# A nanobody against an OmpR family response regulator

Target, a DNA-binding response regulator of the OmpR family from Mucilaginibacter (possibly a single domain of it): MARNILIIEDDAEILRVLETVLTFHDFEVTGLDRTDDIIGAVKAYNPDLVLTDYMLPGLNGGRICQLIKGNEDTRHIPVILISAYHEQAIALVNFGYDAFVPKPFDINRLVKTINRFLN

Starting nanobody: QVQLQESGGGLVQAGGSLRLSCTTSGFTTDLYIMSWFRQAPGEEREFVGEILAINGLTRYADSVKGRFTISRDNAKNTFYLQMNSLKTEDTAVYYCARRNILRIGSRVTGVYDPWGQGTQVTVSS

In silico complex, binder last:
């Protein structure tokens, strides 16, 4: 049972925390600080879930989600959006994410949210 | 220099209890996992349990669940392995090890470095 998570987060300290926590929970983890080609990254790393920050250099998390969900080969992959913005403001754009996690985030709730899609 | 030292091993009767300590020095962050392993003569090292330093979450091998508990002191420089209801098959050298997150390219893996020197636990019948 593959449990690969692709994380896109430009804050190095936050990315390290996510990588450490998810490795502790026995996920296979790939961490990027940005991407200009999310579909290419998904094909290279073959994730079962994408965890992306909203505010990123390059493609932002909303656009990342739209691109994943708009591609027939990748739209099945759950996308969790992490943001300091209020969820109501993010939801108005309808990016198509499968779950929203506010910053600052609770580690235990984040892992629960991931497991909801991968179990 | 980052170092780990185990202590608290000894001889104990079956059914008894023992608490091991793992003292850390040179650690500058809580972004790691502290793991306990054990090794009986002629066998490979066996995972016992581990603790996520940032928030104290633990997990254990099935062979020790309910009997062993991992914790950390208030000063954050010592980890404990509390061993209860000891059995003769728990006889081993016990090691603590830091599990670091290493990135190779974009992929993440855990690497055990450093290891402690080990402390002997002997459980007599």
């Amino acid at each position: 049972m593959a449990r690969n998570i692709l994380i896109i987060e430009d804050d190095a300290e936050i990315l390290r925390v996510l990588e450490t926590v998810l490795t502790f929970h026995d996920f296979e983890v790939t961490g990027l600080d940005r991407t200009d080609d999310i579909i290419g990254a998904v094909k290279a790393y073959n994730p079962d879930l994408v965890l992306t920050d909203y505010m990123l250099p390059g493609l932002n998390g909303g656009r990342i989600c739209q691109l994943i969900k708009g591609n027939e080969d990748t739209r099945h992959i759950p996308v969790i959006l992490i943001s300091a913005y209020h969820e109501q403001a993010i939801a108005l754009v309808n990016f198509g994410y499968d779950a929203f996690v506010p910053k600052p985030f609770d580690i235990n709730r984040l892992v629960k949210t991931i497991n909801r899609f991968l179990n | 220099q980052v170092q780990l030292q185990e202590s608290g091993g000894g001889l104990v009767q079956a059914g008894g209890s023992l608490r091991l300590s793992c003292t850390t020095s040179g650690f500058t962050t809580d972004l790691y996992i502290m793991s306990w392993f054990r090794q009986a003569p002629g066998e490979e090292r066996e995972f016992v349990g581990e603790i996520l330093a940032i928030n104290g979450l633990t997990r254990y091998a099935d062979s020790v669940k309910g009997r062993f508990t991992i914790s950390r002191d208030n000063a954050k420089n010592t980890f404990y392995l509390q061993m209860n209801s000891l059995k003769t098959e728990d006889t081993a050298v016990y090691y603590c090890a830091r599990r670091n997150i290493l990135r190779i390219g974009s992929r993440v893996t855990g690497v055990y470095d450093p290891w402690g020197q080990g402390t002997q636990v002997t459980v007599s019948s």

The site centers on a target helix running roughly from E13 to H25. It continues through the target's loop residue D26 into a strand, V29 to L32, with Y45 nearby. The binder's CDR1 and CDR2 lie along the helix, while CDR3 spans helix and strand. Residues are numbered sequentially along each chain, without an antibody numbering scheme.

All structures and effects on binding here are computed, so they are presumably sensible estimates, but none has been measured. Edits are always in the binder, and each mutant is built from and compared with the running best, initially the starting nanobody.

## The two ends of the helix

The first mutant is R59→F/I101→N. In CDR2, R59 rests against target F24 and forms a salt bridge with target D26, while I101 in CDR3 covers the target's T20 and T23. Predicted binding is greatly reduced. The mutant cannot be placed on the target with confidence, so its contacts are unknown. Losing a charge pair or a nonpolar contact could each be costly, and this pair of edits cannot separate them.

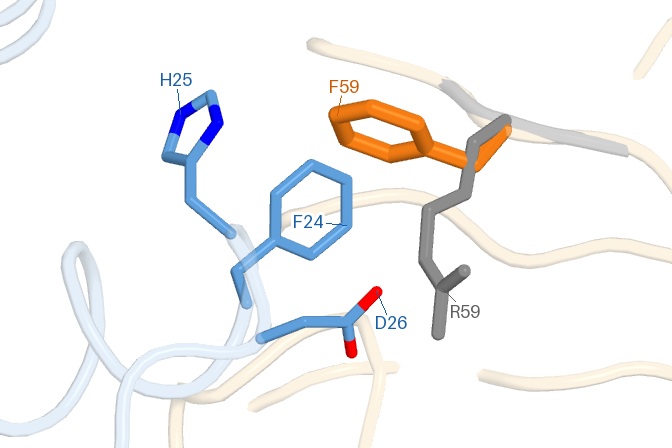
R59→F in the double mutant, overlaid on the earlier pose, with the old side chain gray, the new one orange, and target F24, H25 and D26 blue. The close-ups each come from a single predicted structure, whose polar contacts are dashed; the discussion ignores those that don't recur across predictions.

Next comes R59→F alone, replacing the same partner of target F24 and D26. This mutant is also predicted to bind much more weakly, again without a reliable pose. The edit is therefore damaging by itself, and the effect of I101→N stays unknown. Phenylalanine could in principle stack with target F24, but it offers no charge to D26, which is probably the problem.

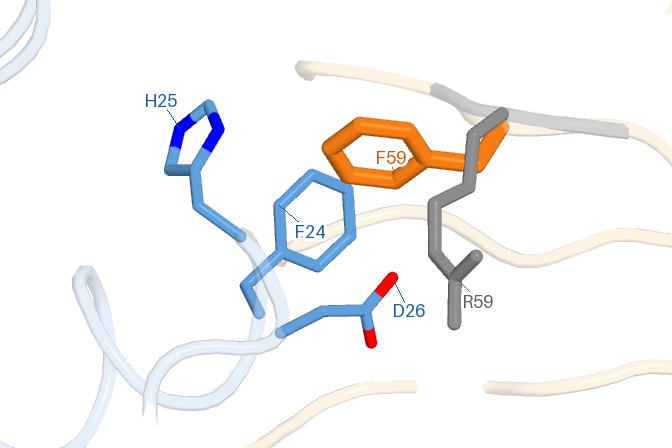
R59→F alone, overlaid on the earlier pose beside target F24, H25 and D26.

Toward the other end of the helix, L31→Y changes a CDR1 leucine that touches target V17. The edit is predicted to destabilize the complex severely. No dependable pose emerges to explain this, although a large, rigid ring may fit poorly against the helix. The starting nanobody remains the running best.

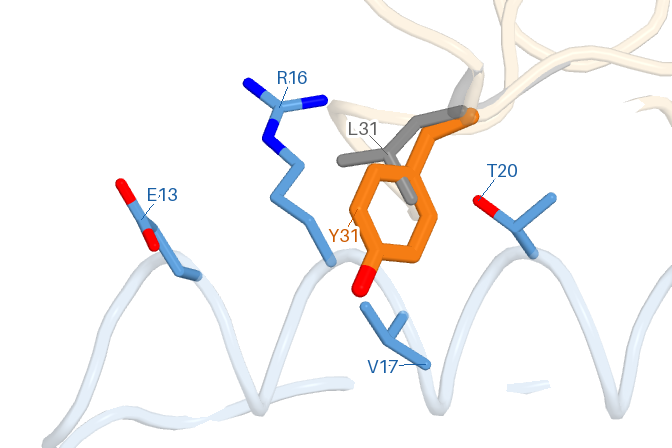
L31→Y, overlaid on the earlier pose near target E13, R16, V17 and T20.

## The helix face and the neighboring strand

N100→E/I101→V alters adjacent CDR3 residues. N100 has no consistent contact with the target, and I101 lies over target T20 and T23. Predicted binding is improved, and this mutant becomes the running best. E100 still has no regular partner, while V101 touches target E19 as well as T20 and T23. Valine keeps the branched, nonpolar character of isoleucine with one carbon fewer and may seat more neatly. An indirect effect of the new charge is also possible, so neither edit can take the credit alone.

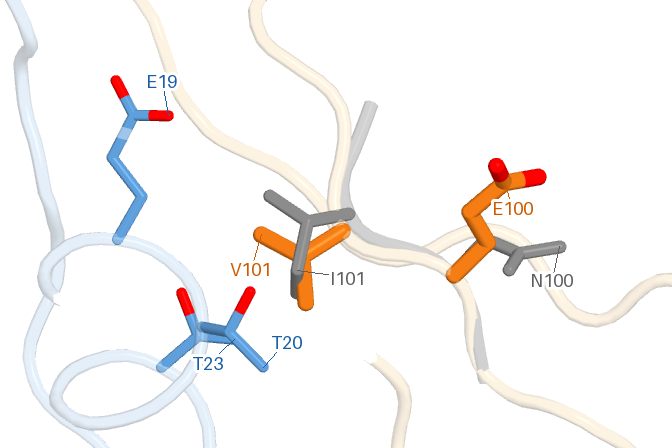
N100→E/I101→V with target E19, T20 and T23.

Farther along CDR3, S106→L replaces a serine that touches and hydrogen-bonds to target Y45 while its backbone pairs with that of target G31. The mutant is predicted to bind more weakly. Leucine keeps the backbone bond and contacts the target's L32 and Y45, but the hydrogen bond to Y45 is gone. Binder R103 also trades its packing against target G31 for a hydrogen bond to that residue's backbone. Added bulk, the missing hydroxyl or both may be responsible.

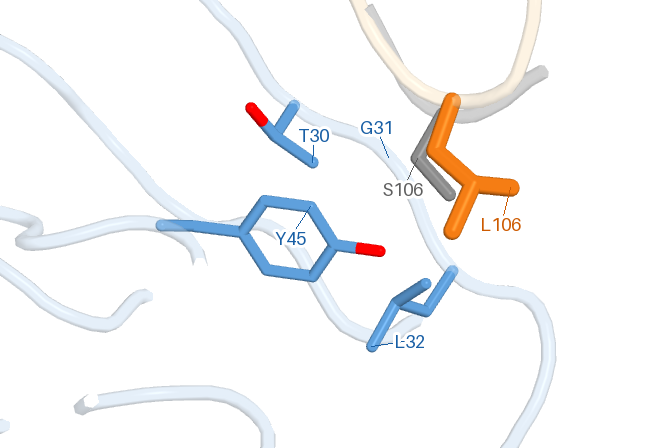
S106→L with target T30, G31, L32 and Y45.

G110→W puts a large aromatic side chain on a CDR3 position that has no lasting contact with the target. It is predicted to stabilize the complex and is carried forward. W110 lies against target T23. In addition, binder R99 gains hydrogen bonds to the backbone and side chain of that threonine, and binder I33 reaches target T20. The indole probably covers unused surface and may help settle other side chains against the helix.

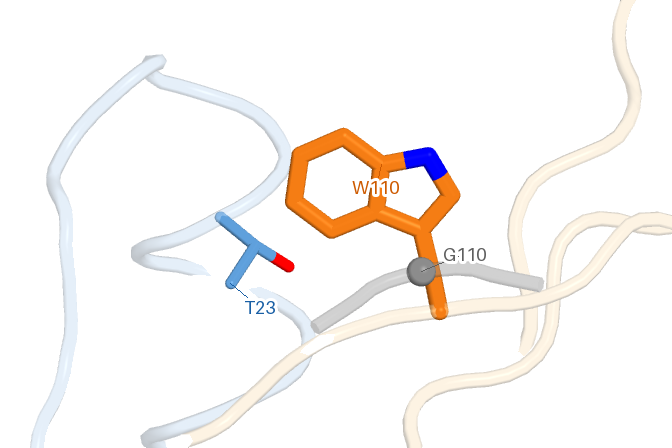
G110→W beside target T23.

Back in CDR1, L31→Q changes a leucine that, in the running best, contacts target R16, V17 and T20. This mutant is predicted to bind more tightly. Glutamine exchanges those packing contacts for a hydrogen bond to target E13. With charged residues on this part of the helix, a slender, flexible polar side chain plausibly fits better than either leucine or the bulky tyrosine. The running best now carries L31→Q/N100→E/I101→V/G110→W.

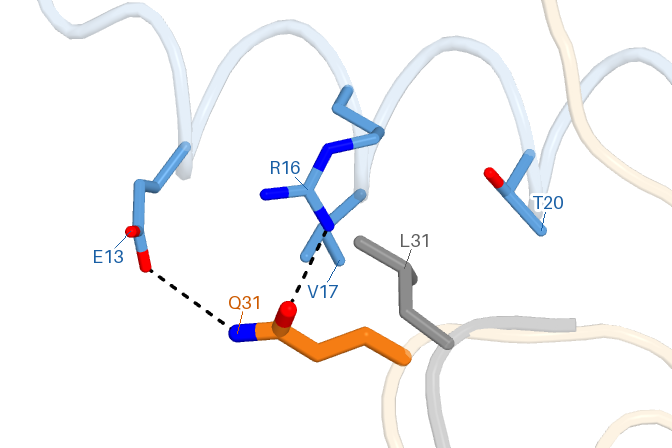
L31→Q with target E13, R16, V17 and T20.

## The strand edge and the CDR2 flank

N55→H/V108→S edits two loops. In CDR2, N55 touches and hydrogen-bonds to target N108. In CDR3, the binder's V108 nestles among target E19, V29 and T30, pairing its backbone with that of V29. Predicted binding is sharply reduced.

H55 keeps a hydrogen bond to target N108 and adds contact with target I107. S108 retains the backbone pairing and gains hydrogen bonds to target E19 and the V29 backbone, but no longer touches T30. Binder R107 also forms a salt bridge with target E28. Polar groups must shed water to pair up, so these new bonds may fail to repay the loss of valine's nonpolar surface. The histidine could also be at fault, since neither edit is tested alone.

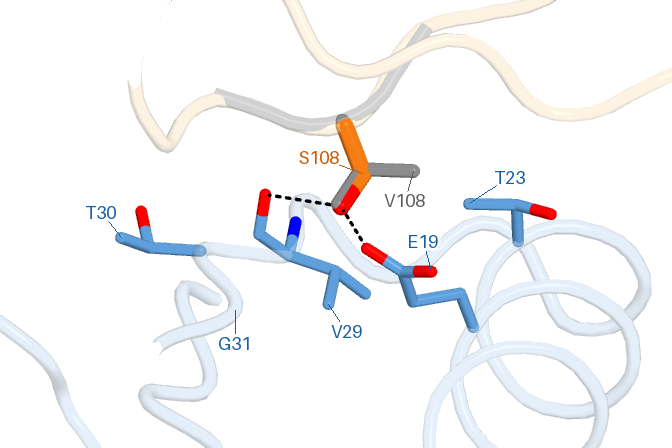
V108→S with target E19, T23, V29, T30 and G31.

I54→V/S106→A trims two side chains. I54 in CDR2 now leans on target I107, and S106 bonds to target Y45 and the G31 backbone. Predicted binding is essentially unchanged, and the running best stays as it is. V54 still meets target I107, while A106 keeps the backbone bond and touches Y45 without hydrogen-bonding to it. Unless the edits offset each other, the serine hydroxyl is dispensable, which points to size as the trouble with leucine here.

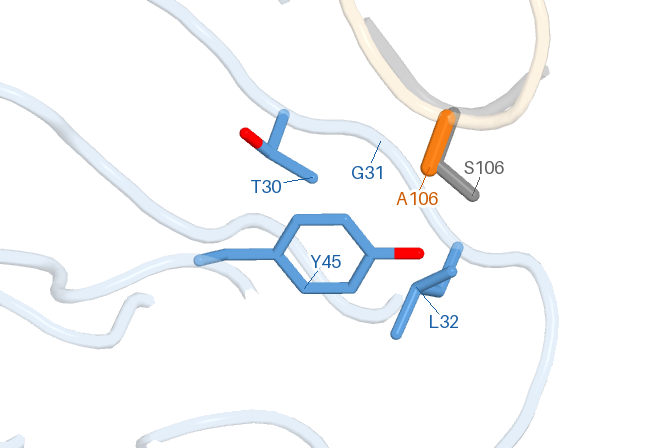
S106→A with target T30, G31, L32 and Y45.

R107→A shortens a CDR3 arginine that only grazes target V29. The mutant is predicted to bind more weakly. Alanine makes similarly slight contact with V29, and over in CDR1, Q31 loses its hydrogen bond to target E13. The contacts at the edited position do not explain the result.

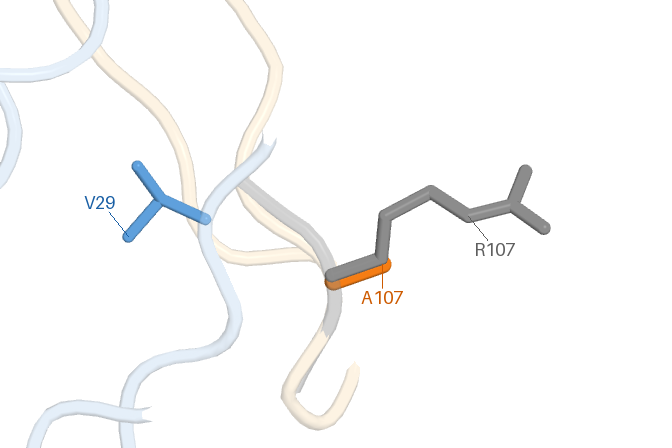
R107→A beside target V29.

## Around target F24, E19 and Y45

R59→F is now made in the current running best, where the arginine lies against target F24, hydrogen-bonds to its backbone and pairs with target D26. The edit is predicted to destabilize the complex greatly. This time there is a pose to inspect: F59 makes only marginal contact with F24, the arginine's polar interactions are gone, and binder Q31 loses its bond to target E13. Arginine seems to suit this spot because it combines a long stem for packing with a charged tip that donates hydrogen bonds.

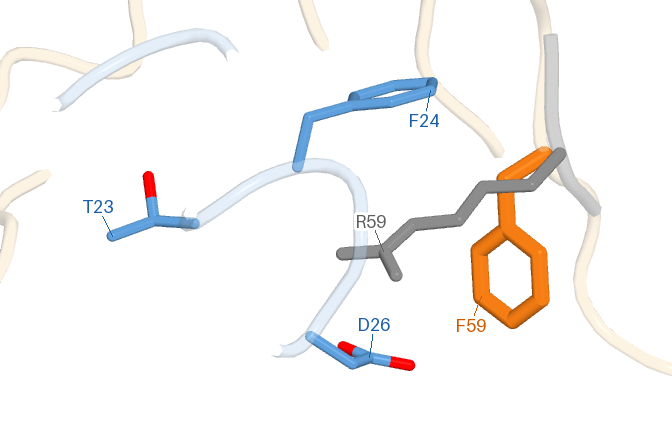
R59→F with target T23, F24 and D26.

R103→G removes a CDR3 side chain that forms a salt bridge with target E19 and rests on target G31. Predicted binding is reduced. Glycine hardly reaches E19, and the loop's contacts shift: binder S106 gives up its interactions with target G31 and Y45, and the backbone of binder G105 bonds to them instead. Binder Q31 also gains contact with target R16. The arginine likely supplies a useful charge pair and helps hold the loop in register.

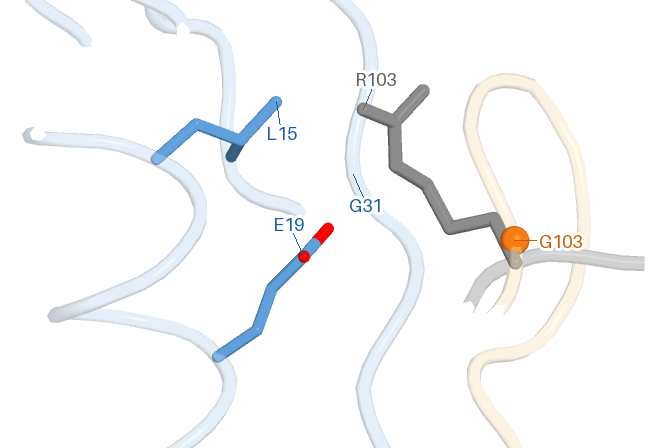
R103→G with target L15, E19 and G31.

S106→Q puts a longer polar residue in place of the serine that meets target G31 and Y45. The result is weaker predicted binding. Like leucine, glutamine keeps the backbone bond and touches target L32 and Y45 with no hydrogen bond to the tyrosine. Binder R103 loses contact with target G31, and binder V108 with target T30. Since polar and nonpolar larger residues both fare worse while alanine appears tolerated, crowding is the likeliest cause.

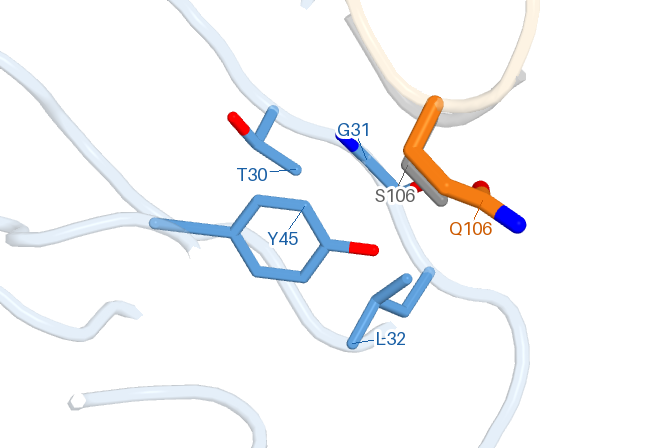
S106→Q with target T30, G31, L32 and Y45.

In CDR2, E50→I replaces a glutamate that sits against target F24. The edit is predicted to destabilize the complex. Isoleucine still touches F24, but contacts change widely. The binder's Q31, I33 and L52 lose their links to target E13, T20 and V21, respectively. Meanwhile, binder R59 reaches target H25, and binder R99 and R107 form salt bridges with target D26 and E28. The branched side chain may nudge the binder into a less favorable seat on the helix.

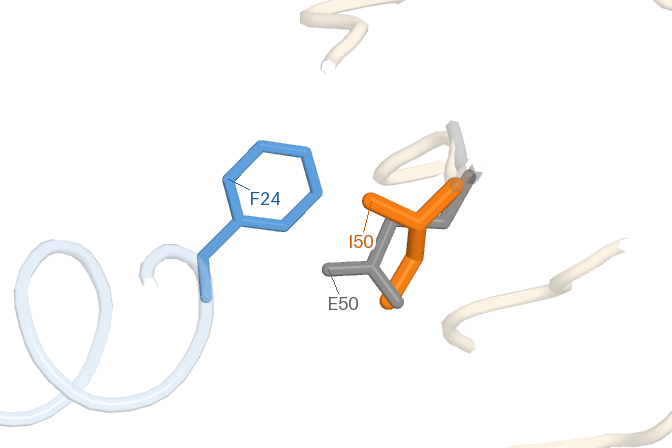
E50→I beside target F24, with the earlier binder overlaid on the mutant's pose.

E50→A cuts the same neighbor of target F24 down to a methyl group. Predicted binding is again reduced. Alanine scarcely meets the ring, although binder R107 gains a salt bridge with target E28. Lost packing could explain alanine but fits isoleucine less well, so glutamate's shape or charge probably matters too. Facing an aromatic ring does not always call for a hydrophobic residue.

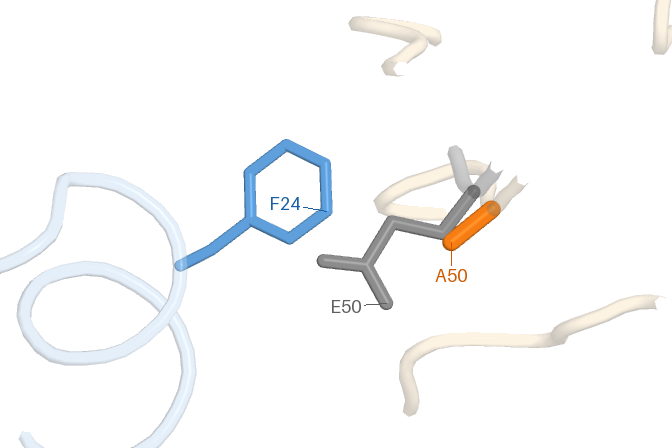
E50→A beside target F24.

## The middle of the helix

V101→F/R107→Y introduces two aromatic rings into CDR3. In the running best, V101 sits on target E19 and T20, and R107 brushes target V29. This mutant is predicted to bind far more weakly. F101 contacts target R16 in place of the valine's partners, and Y107 finds no stable contact. Binder R99 loses its hydrogen bonds to target T23, and binder Q31 its bond to target E13. Phenylalanine may be too large for the space, but R107→A shows that the other position is sensitive too, so the blame cannot be assigned.

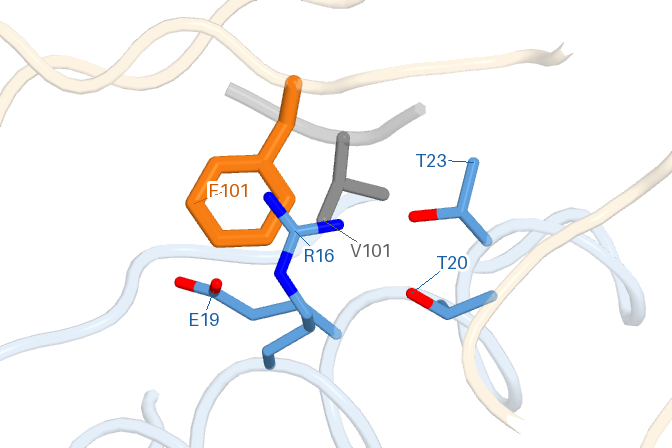
V101→F with target R16, E19, T20 and T23.

V101→D changes only the valine over target E19 and T20. Predicted binding is greatly reduced. Aspartate hydrogen-bonds to T20, but the valine's packing is lost, as is the bond from binder R99 to the target's T23 backbone. Binder V108 exchanges contact with target T30 for T23. A carboxylate here probably pays both for partial burial and for repulsion from target E19.

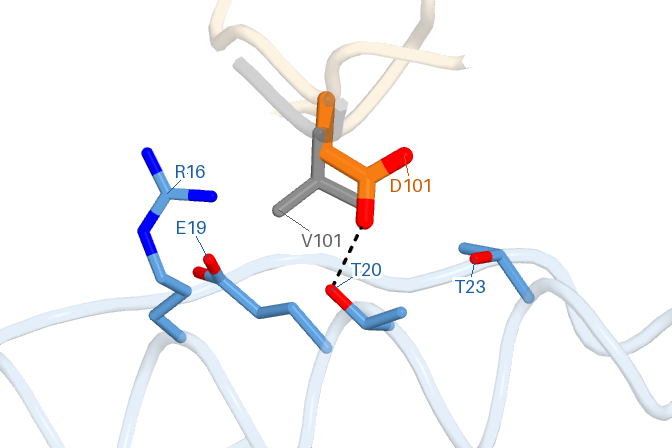
V101→D with target R16, E19, T20 and T23.

## The whole interface

The best design of the series carries L31→Q/N100→E/I101→V/G110→W. It is predicted to bind much more tightly than the starting nanobody, and its interface is modelled with confidence.

Its sequence: QVQLQESGGGLVQAGGSLRLSCTTSGFTTDQYIMSWFRQAPGEEREFVGEILAINGLTRYADSVKGRFTISRDNAKNTFYLQMNSLKTEDTAVYYCARREVLRIGSRVTWVYDPWGQGTQVTVSS

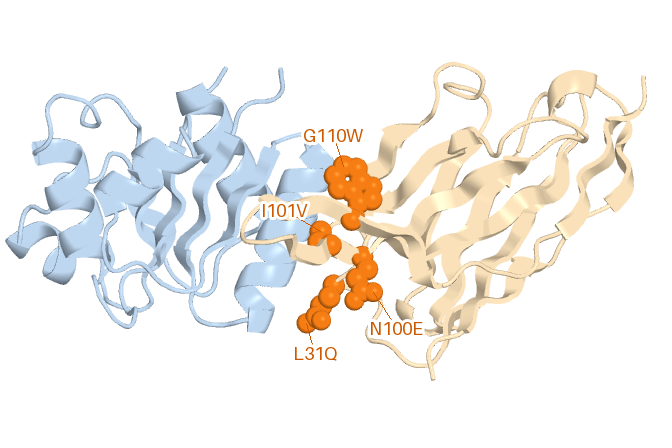
The whole final complex, with the target pale blue, the binder pale orange, and side chains that differ from the start as orange spheres.

Around target F24 and D26, the predictions favor arginine at binder position 59 and glutamate at 50. The binder's I33, L52 and L57 complete a nonpolar surround for F24, though their importance is untested. Along the helix, the favored binder residues are a flexible hydrogen-bond donor at 31 for target E13, a compact aliphatic residue at 101 over target E19 and T20, and tryptophan at 110 against target T23, which binder R99 also engages.

Along the target strand, the predictions favor backbone pairing through binder positions 106 and 108, with a small side chain at 106 and, less certainly, valine at 108. They also favor keeping binder R103 for its salt bridge to target E19, and binder R107 despite its slight contact.

They argue against phenylalanine at binder position 59, tyrosine at 31, isoleucine or alanine at 50, bulk at 106, and a negative charge, or possibly a large ring, at 101. On this surface, extra hydrogen bonds and salt bridges do not reliably improve predicted binding when the surrounding fit is disturbed.